The target is thioredoxin from Bacillaceae: MQEIDNKSAGHELEEQNIGLTYIHTPFCGTCHLARKMLTTIEVMYNRELFKECNASLHPDLMKTYQIKSVPCLLVTHHGEIVEKIYAFHSVPFMYDKLSEYVKK

The starting binder is a nanobody, numbered sequentially along its chain: QVQLQESGGGSVQAGGSLTLSCAASGYTNPVVAHGWFRQAPGKENEGVAAIWVASGSTTYADSVKGRFTISRDNAKDTVYLRMNSLKPEDTAIYYCASYEDTADGLGVKVYWGQGTQVTVSS

The two are predicted to dock like this:
């Protein structure tokens, strides 16, 4: 999972048709499990799908997208919010939820 | 509502010392960690120091190890950054951050202060 670019984070999101950004911090115990779920999904698709973002280093991005807590998966379309996912119930749940955003 | 207020910033000569304070209030759930971050002009935000509330364990950026100390006053919800042997490279806006468990225990809320300026002249 590749880190979002600090200097161009907003521009990168605006250029993406569908952006999938995993937002976390080192101080979040549940973020380890959520990351494992997302990397499992990348393995299932055999594709890199997600960028990651350390919320502690991106206060402006957190304010812009009104991120309430971590872990969070931010779904954007050309930088506009489509969905903010805070509930990482299971790999099957997340796979099904993401199927509409990921081309088969 | 959670509020973080930094204080203790200012100007010092190289080799000097400062202690930053972060007074916190308004938590409704357990706080799991605190951190200090900084942003120098034209540079990216970087982590400086962190403390885990339950264990008291600390971590530091390599650039500040041996010079900076993070600590917490359990009774006052106040976090400190003692900065010794300051260098011009330490010039930055310093932010405190706090990490509060969500009510359901499934996530963490992150709070930031507004920042305090530290300027170190050669």
């Amino acid at each position: 999972m590749q880190e979002i670019d600090n200097k161009s984070a907003g521009h990168e999101l605006e250029e993406q048709n569908i952006g999938l950004t995993y937002i976390h911090t080192p101080f979040c115990g549940t973020c380890h499990l959520a990351r494992k779920m997302l990397t499992t999904i990348e393995v299932m698709y055999n594709r890199e799908l997600f960028k990651e973002c350390n919320a502690s280093l991106h206060p402006d991005l957190m304010k812009t997208y009104q991120i309430k807590s971590v872990p969070c998966l931010l779904v954007t379309h050309h930088g506009e919010i489509v969905e903010k996912i805070y509930a990482f119930h299971s790999v099957p749940f997340m796979y099904d939820k993401l199927s509409e955003y990921v081309k088969k | 509502q959670v509020q973080l207020q930094e204080s203790g910033g200012g100007s010092v000569q190289a080799g000097g010392s400062l202690t930053l304070s972060c007074a916190a209030s308004g938590y409704t759930n357990p706080v799991v960690a605190h951190g200090w971050f900084r942003q120098a002009p034209g540079k990216e935000n970087e982590g400086v120091a962190a403390i885990w509330v339950a264990s008291g364990s600390t971590t530091y950026a390599d650039s500040v190890k041996g010079r900076f100390t993070i600590s917490r006053d359990n009774a006052k919800d106040t976090v400190y950054l003692r900065m010794n042997s300051l260098k011009p490279e330490d010039t930055a806006i310093y932010y405190c951050a706090s990490y509060e468990d969500t009510a359901d225990g499934l996530g963490v809320k992150v709070y930031w202060g507004q920042g305090t300026q530290v300027t170190v002249s050669s």

All structures and outcomes here are computer predictions, and none has been tested in the laboratory.

Q: What happens when the binder takes tryptophan 52 to alanine in CDR2, plus threonine 102 to proline, glycine 107 to proline and valine 108 to alanine in CDR3?

A: The candidate ranks far worse, with no reliable pose, so the starting design remains the parent. There, Trp52 packs against target Phe27, while Val108 rests on target Cys28 and shares a backbone hydrogen bond with Val70. Alanines offer less packing and prolines restrict the loop, but no single change can be blamed.

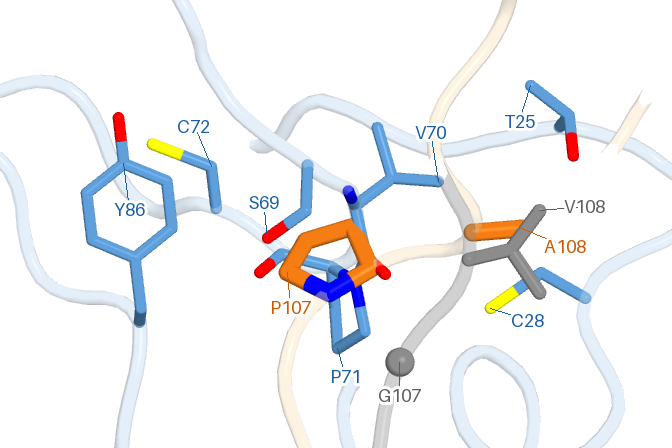
Valine 108 to alanine and glycine 107 to proline, overlaid on the parent's pose near target Cys28, Val70 and Pro71, with old side chains gray, new ones orange and target residues blue. These views use one predicted model apiece and draw its polar contacts as dashes; the description keeps to bonds found in a majority of the models.

Q: What does valine 110 to isoleucine do in CDR3?

A: The predicted effect is positive, and this becomes the parent. Valine only grazes target Thr25 and Val70, whereas isoleucine packs against Thr25 and Ala55. Its extra carbon probably fills spare room, although binder Trp112 loses its own contact with Ala55.

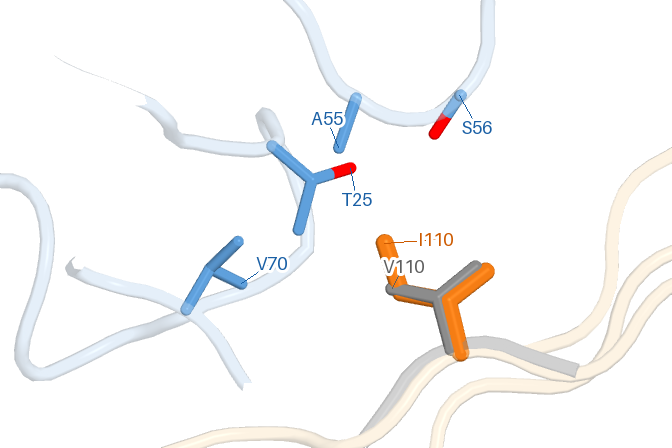
Valine 110 to isoleucine, with target Thr25, Ala55 and Val70.

Q: How does leucine 106 to arginine fare in CDR3?

A: It ranks about the same, and the parent stays. Both residues hydrogen-bond to target Thr30 through their backbone, which may explain why the side chain matters little here.

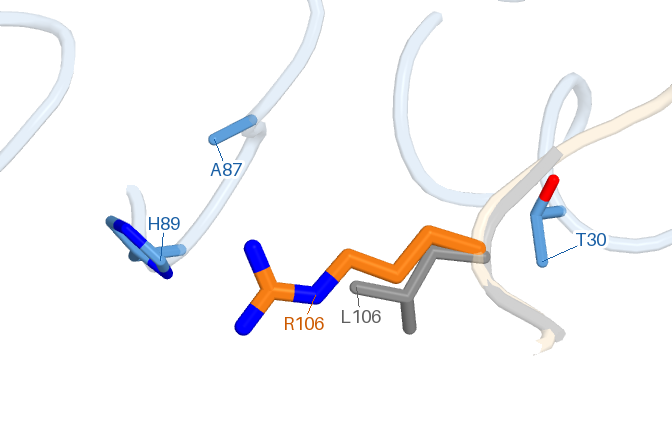
Leucine 106 to arginine, with target Thr30 and His89.

Q: What about tryptophan 52 to leucine, with tyrosine 99 to phenylalanine, threonine 102 to alanine and valine 108 to threonine in CDR3?

A: This is a much poorer predicted binder, with no dependable pose, and is dropped. The parent's Trp52 lies against target Pro26 and Phe27, and its Tyr99 packs on Thr25 and Phe27 and hydrogen-bonds to Ser56. The changes shrink one side chain on Phe27, remove the tyrosine hydroxyl and put a polar group beside target Cys28, but their effects cannot be separated.

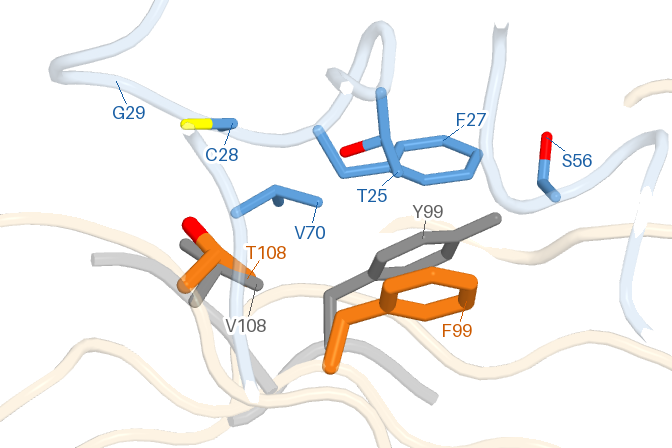
Valine 108 to threonine and tyrosine 99 to phenylalanine, with target Phe27, Cys28 and Ser56.

Q: What comes of lysine 109 to tryptophan in CDR3?

A: It is predicted to destabilize the complex greatly and is discarded. Lys109 only brushes target Lys68 and Ser69, and the candidate has no credible pose. Such light contacts do not explain the loss, though a bulky ring might disturb the loop.

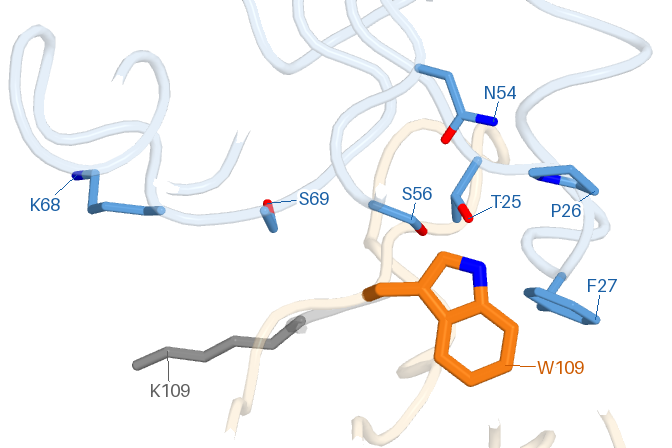
Lysine 109 to tryptophan, overlaid on the parent's pose near target Lys68 and Ser69.

Q: How does tyrosine 99 to arginine turn out?

A: It ranks far worse, without a reliable pose, and the parent stays. A flexible, charged side chain is presumably a poor substitute for the flat ring lying against target Thr25 and Phe27.

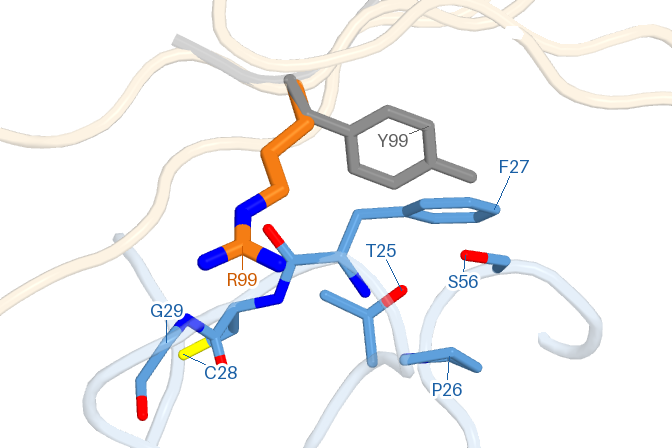
Tyrosine 99 to arginine, overlaid on the parent's pose near target Thr25, Phe27 and Ser56.

Q: What is the effect of lysine 109 to asparagine?

A: The candidate is a better predicted binder and becomes the parent. Asn109 still only skims target Lys68 and Ser69, but its neighbor Ile110 gains a backbone hydrogen bond with Lys68 and packing against Val70. A smaller, neutral residue may let the loop settle closer, perhaps also by removing a positive charge near Lys68.

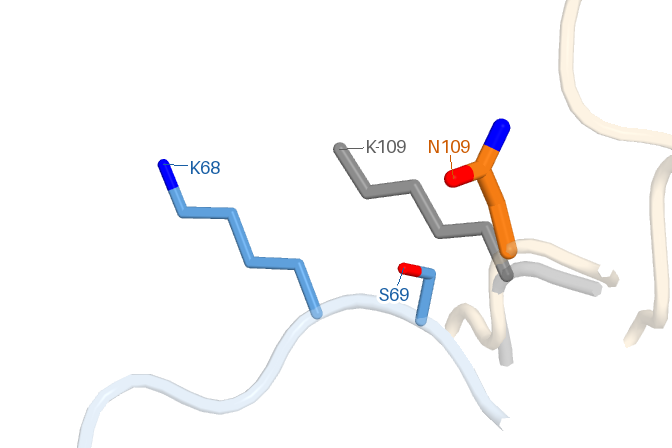
Lysine 109 to asparagine, with target Lys68 and Ser69.

Q: What follows from alanine 50 to leucine in CDR2, together with tryptophan 52 to tyrosine, tyrosine 99 to valine and leucine 106 to tyrosine?

A: The predicted effect is strongly negative, so none is kept. The parent's Ala50, Trp52 and Tyr99 all touch target Phe27, and the candidate has no dependable pose. Reshaping that pocket from several sides may spoil its fit, though no change is isolated.

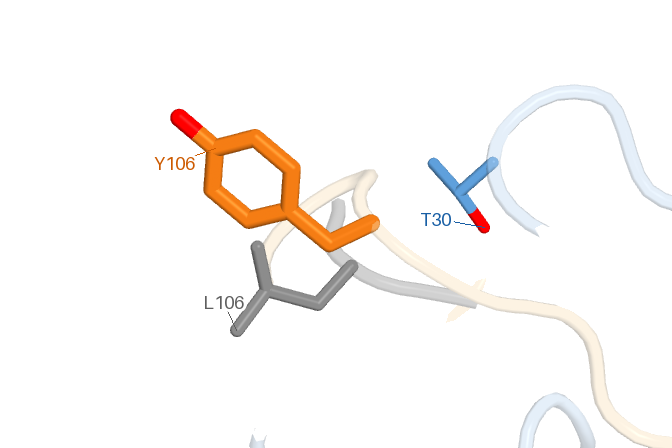
Leucine 106 to tyrosine, overlaid on the parent's pose near target Thr30.

Q: What does tyrosine 99 to tryptophan do?

A: It is predicted to bind far more weakly and is set aside. With no trustworthy pose the cause is uncertain, but the double ring may be too large for the space by target Thr25, Phe27 and Ser56.

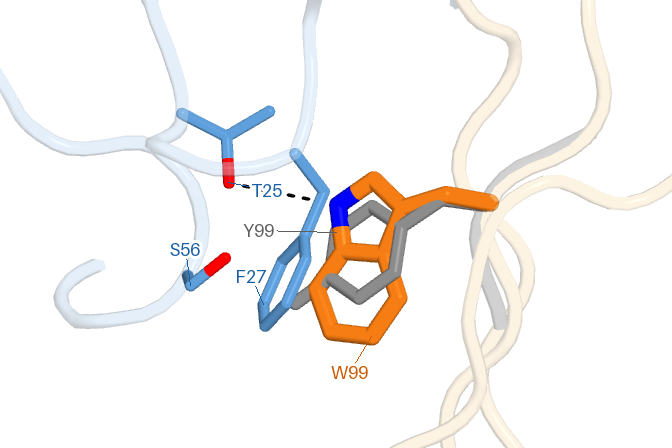
Tyrosine 99 to tryptophan, with target Thr25, Phe27 and Ser56.

Q: And tyrosine 99 to phenylalanine on its own?

A: The predicted effect is neutral, and the parent keeps tyrosine. Phenylalanine preserves the packing on target Thr25 and Phe27 but loses the hydrogen bond to Ser56. The ring therefore seems to matter more than its hydroxyl.

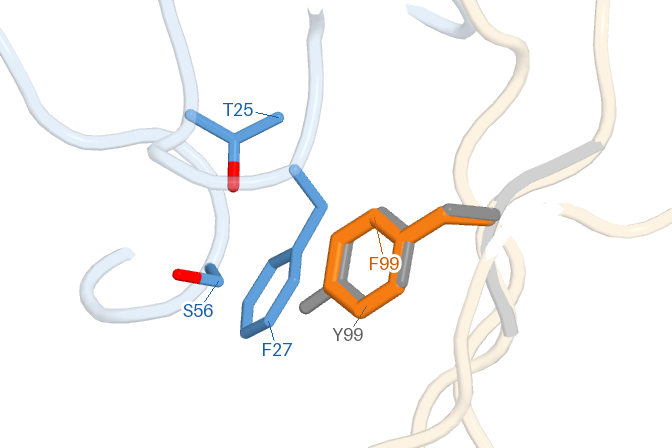
Tyrosine 99 to phenylalanine, with target Thr25, Phe27 and Ser56.

Q: How does valine 32 to alanine fare in CDR1?

A: It ranks level with the parent and is not adopted. Either residue makes only glancing contact with target Phe27, so trimming the side chain probably gives up little.

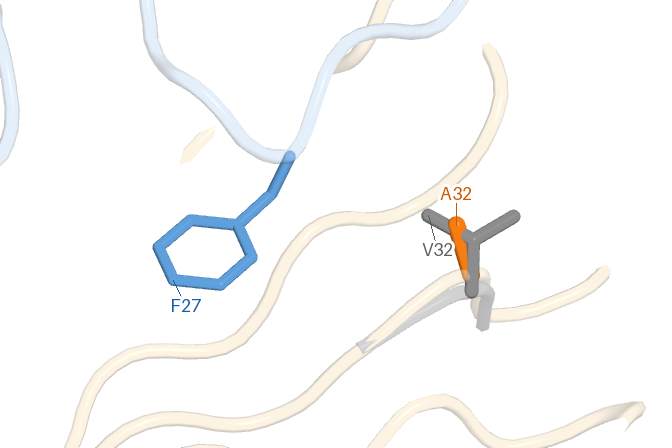
Valine 32 to alanine, with target Phe27.

Q: What happens with tryptophan 52 to arginine?

A: Predicted binding is essentially unchanged, and the parent stays. Arginine loses the packing on target Pro26 but keeps that on Phe27. Its long chain and flat tip can apparently cover an aromatic ring well enough here.

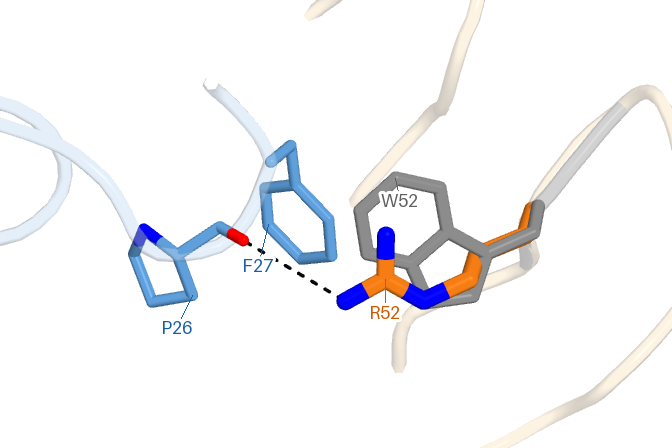
Tryptophan 52 to arginine, with target Pro26 and Phe27.

Q: What about tyrosine 99 to aspartate, valine 108 to isoleucine, asparagine 109 to isoleucine and isoleucine 110 to tyrosine?

A: The candidate ranks far worse, lacks a credible pose and is dropped. It puts a short acid in place of the ring against target Phe27 and enlarges the residues on Cys28 and Val70. Lost packing and crowding are both plausible, but cannot be told apart.

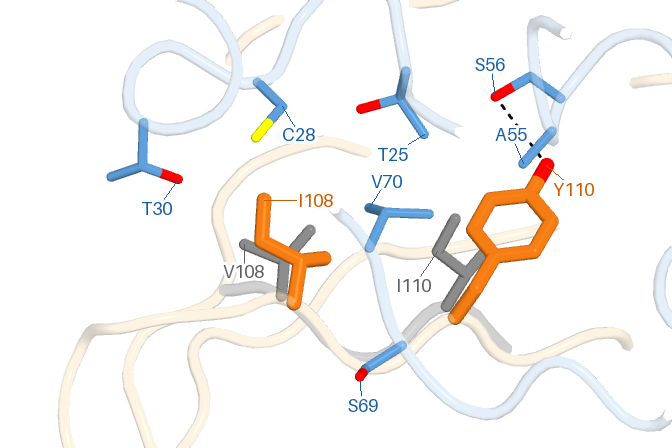
Valine 108 to isoleucine and isoleucine 110 to tyrosine, with target Thr25, Cys28 and Val70.

Q: What results from alanine 50 to leucine, tryptophan 52 to isoleucine, glycine 107 to tyrosine and asparagine 109 to serine?

A: Together they are predicted to destabilize the complex severely, and the parent stays. No reliable pose emerges. The CDR2 changes reshape the surface against target Phe27, while tyrosine adds bulk where Gly107 just reaches target Thr30, Val70 and Pro71. Any of the changes could contribute.

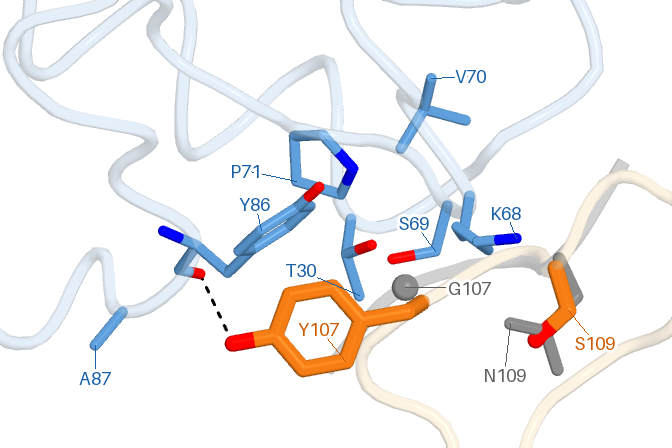
Glycine 107 to tyrosine and asparagine 109 to serine, with target Thr30, Lys68, Ser69 and Pro71.

Q: How does the binder fare with asparagine 29 to leucine in CDR1, tryptophan 52 to arginine, leucine 106 to arginine and isoleucine 110 to leucine?

A: It is predicted to bind more tightly and becomes the parent. Arg52 packs on target Phe27 and now hydrogen-bonds to the backbone of Pro26. Arg106 keeps the backbone bond to target Thr30 and adds a hydrogen bond to His89. Leu110 retains its contacts with target Lys68 and Val70 but no longer packs on Thr25, and position 29 has no lasting target contact before or after.

The new hydrogen bonds may help, but each arginine was neutral alone in an earlier parent, so the credit belongs to the combination.

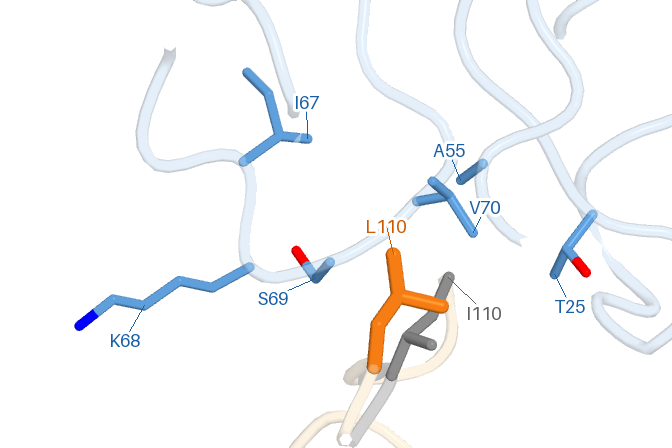
Isoleucine 110 to leucine, with target Thr25, Lys68 and Val70.

Q: What does tyrosine 99 to glutamate do in this parent?

A: It makes a much poorer predicted binder and is discarded. Glutamate touches and hydrogen-bonds to target Thr25 but gives up Phe27 and Ser56. Binder Arg52 and Arg106 also lose their bonds to Pro26 and His89, suggesting that the ring helps seat the wider interface.

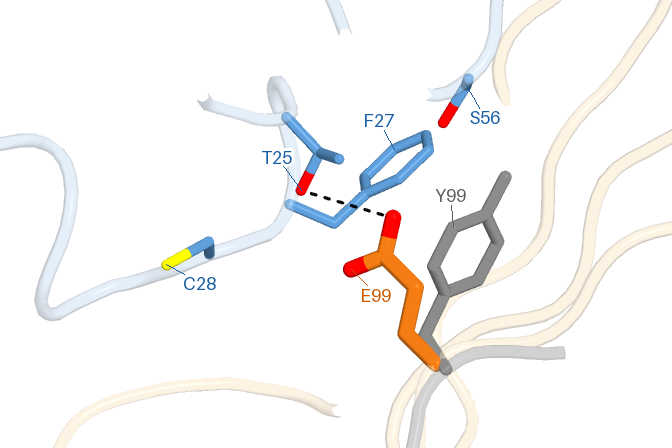
Tyrosine 99 to glutamate, with target Thr25, Phe27 and Ser56.

Q: What is the outcome of tyrosine 99 to leucine?

A: The predicted effect is strongly negative, and the parent stays. Leucine still packs on target Phe27 but loses Thr25 and Ser56, and binder Arg52 loses its bond to Pro26. Being hydrophobic is apparently not enough without the ring's shape and reach.

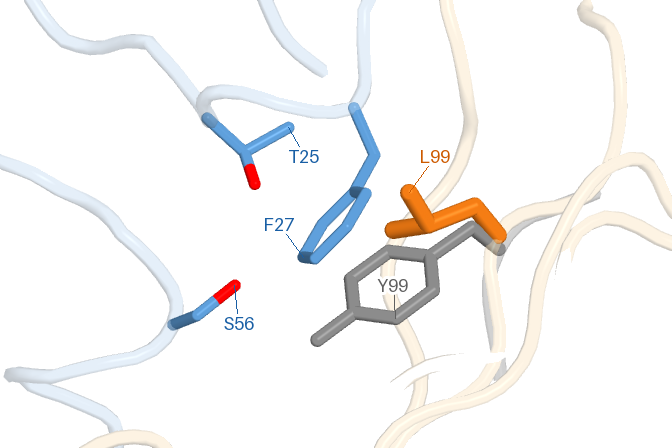
Tyrosine 99 to leucine, with target Thr25, Phe27 and Ser56.

The best design ranks far better than the start and has a confidently predicted interface. It carries Leu29, Arg52, Arg106, Asn109 and Leu110: QVQLQESGGGSVQAGGSLTLSCAASGYTLPVVAHGWFRQAPGKENEGVAAIRVASGSTTYADSVKGRFTISRDNAKDTVYLRMNSLKPEDTAIYYCASYEDTADGRGVNLYWGQGTQVTVSS

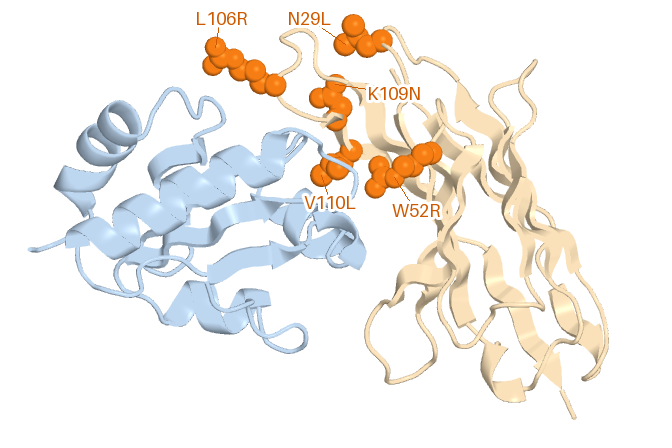
The final complex, with the target pale blue, the binder pale orange and side chains that differ from the start as orange spheres.

For this target, the predictions favor a binder that surrounds the loop residue Phe27, here with Ala33, Ala50, Arg52 and Tyr99. Binder position 99 needs a single aromatic ring that reaches both target Thr25 and Phe27. Tyrosine or phenylalanine serves, while tryptophan, leucine, arginine and glutamate are best avoided. Position 52 accepts tryptophan or arginine.

In CDR3, the predictions favor backbone hydrogen bonds from positions 106, 108 and 110 to target Thr30, Val70 and Lys68. Position 106 accepts leucine or arginine, and the latter can reach target His89. Position 110 suits isoleucine or leucine, and 109 prefers small, neutral asparagine to lysine and especially to tryptophan. Every candidate replacing Ala50, Gly107 or Val108 ranks far worse, though always with other changes, so keeping them is a precaution.

Binder framework residues Phe37, Asn45 and Trp112 cover the target's helical patch from Ala55 to Pro59, and Glu44 lies against target Asn6 and Lys7, near the like-charged Asp5. These positions are never varied, so their preferences remain unknown.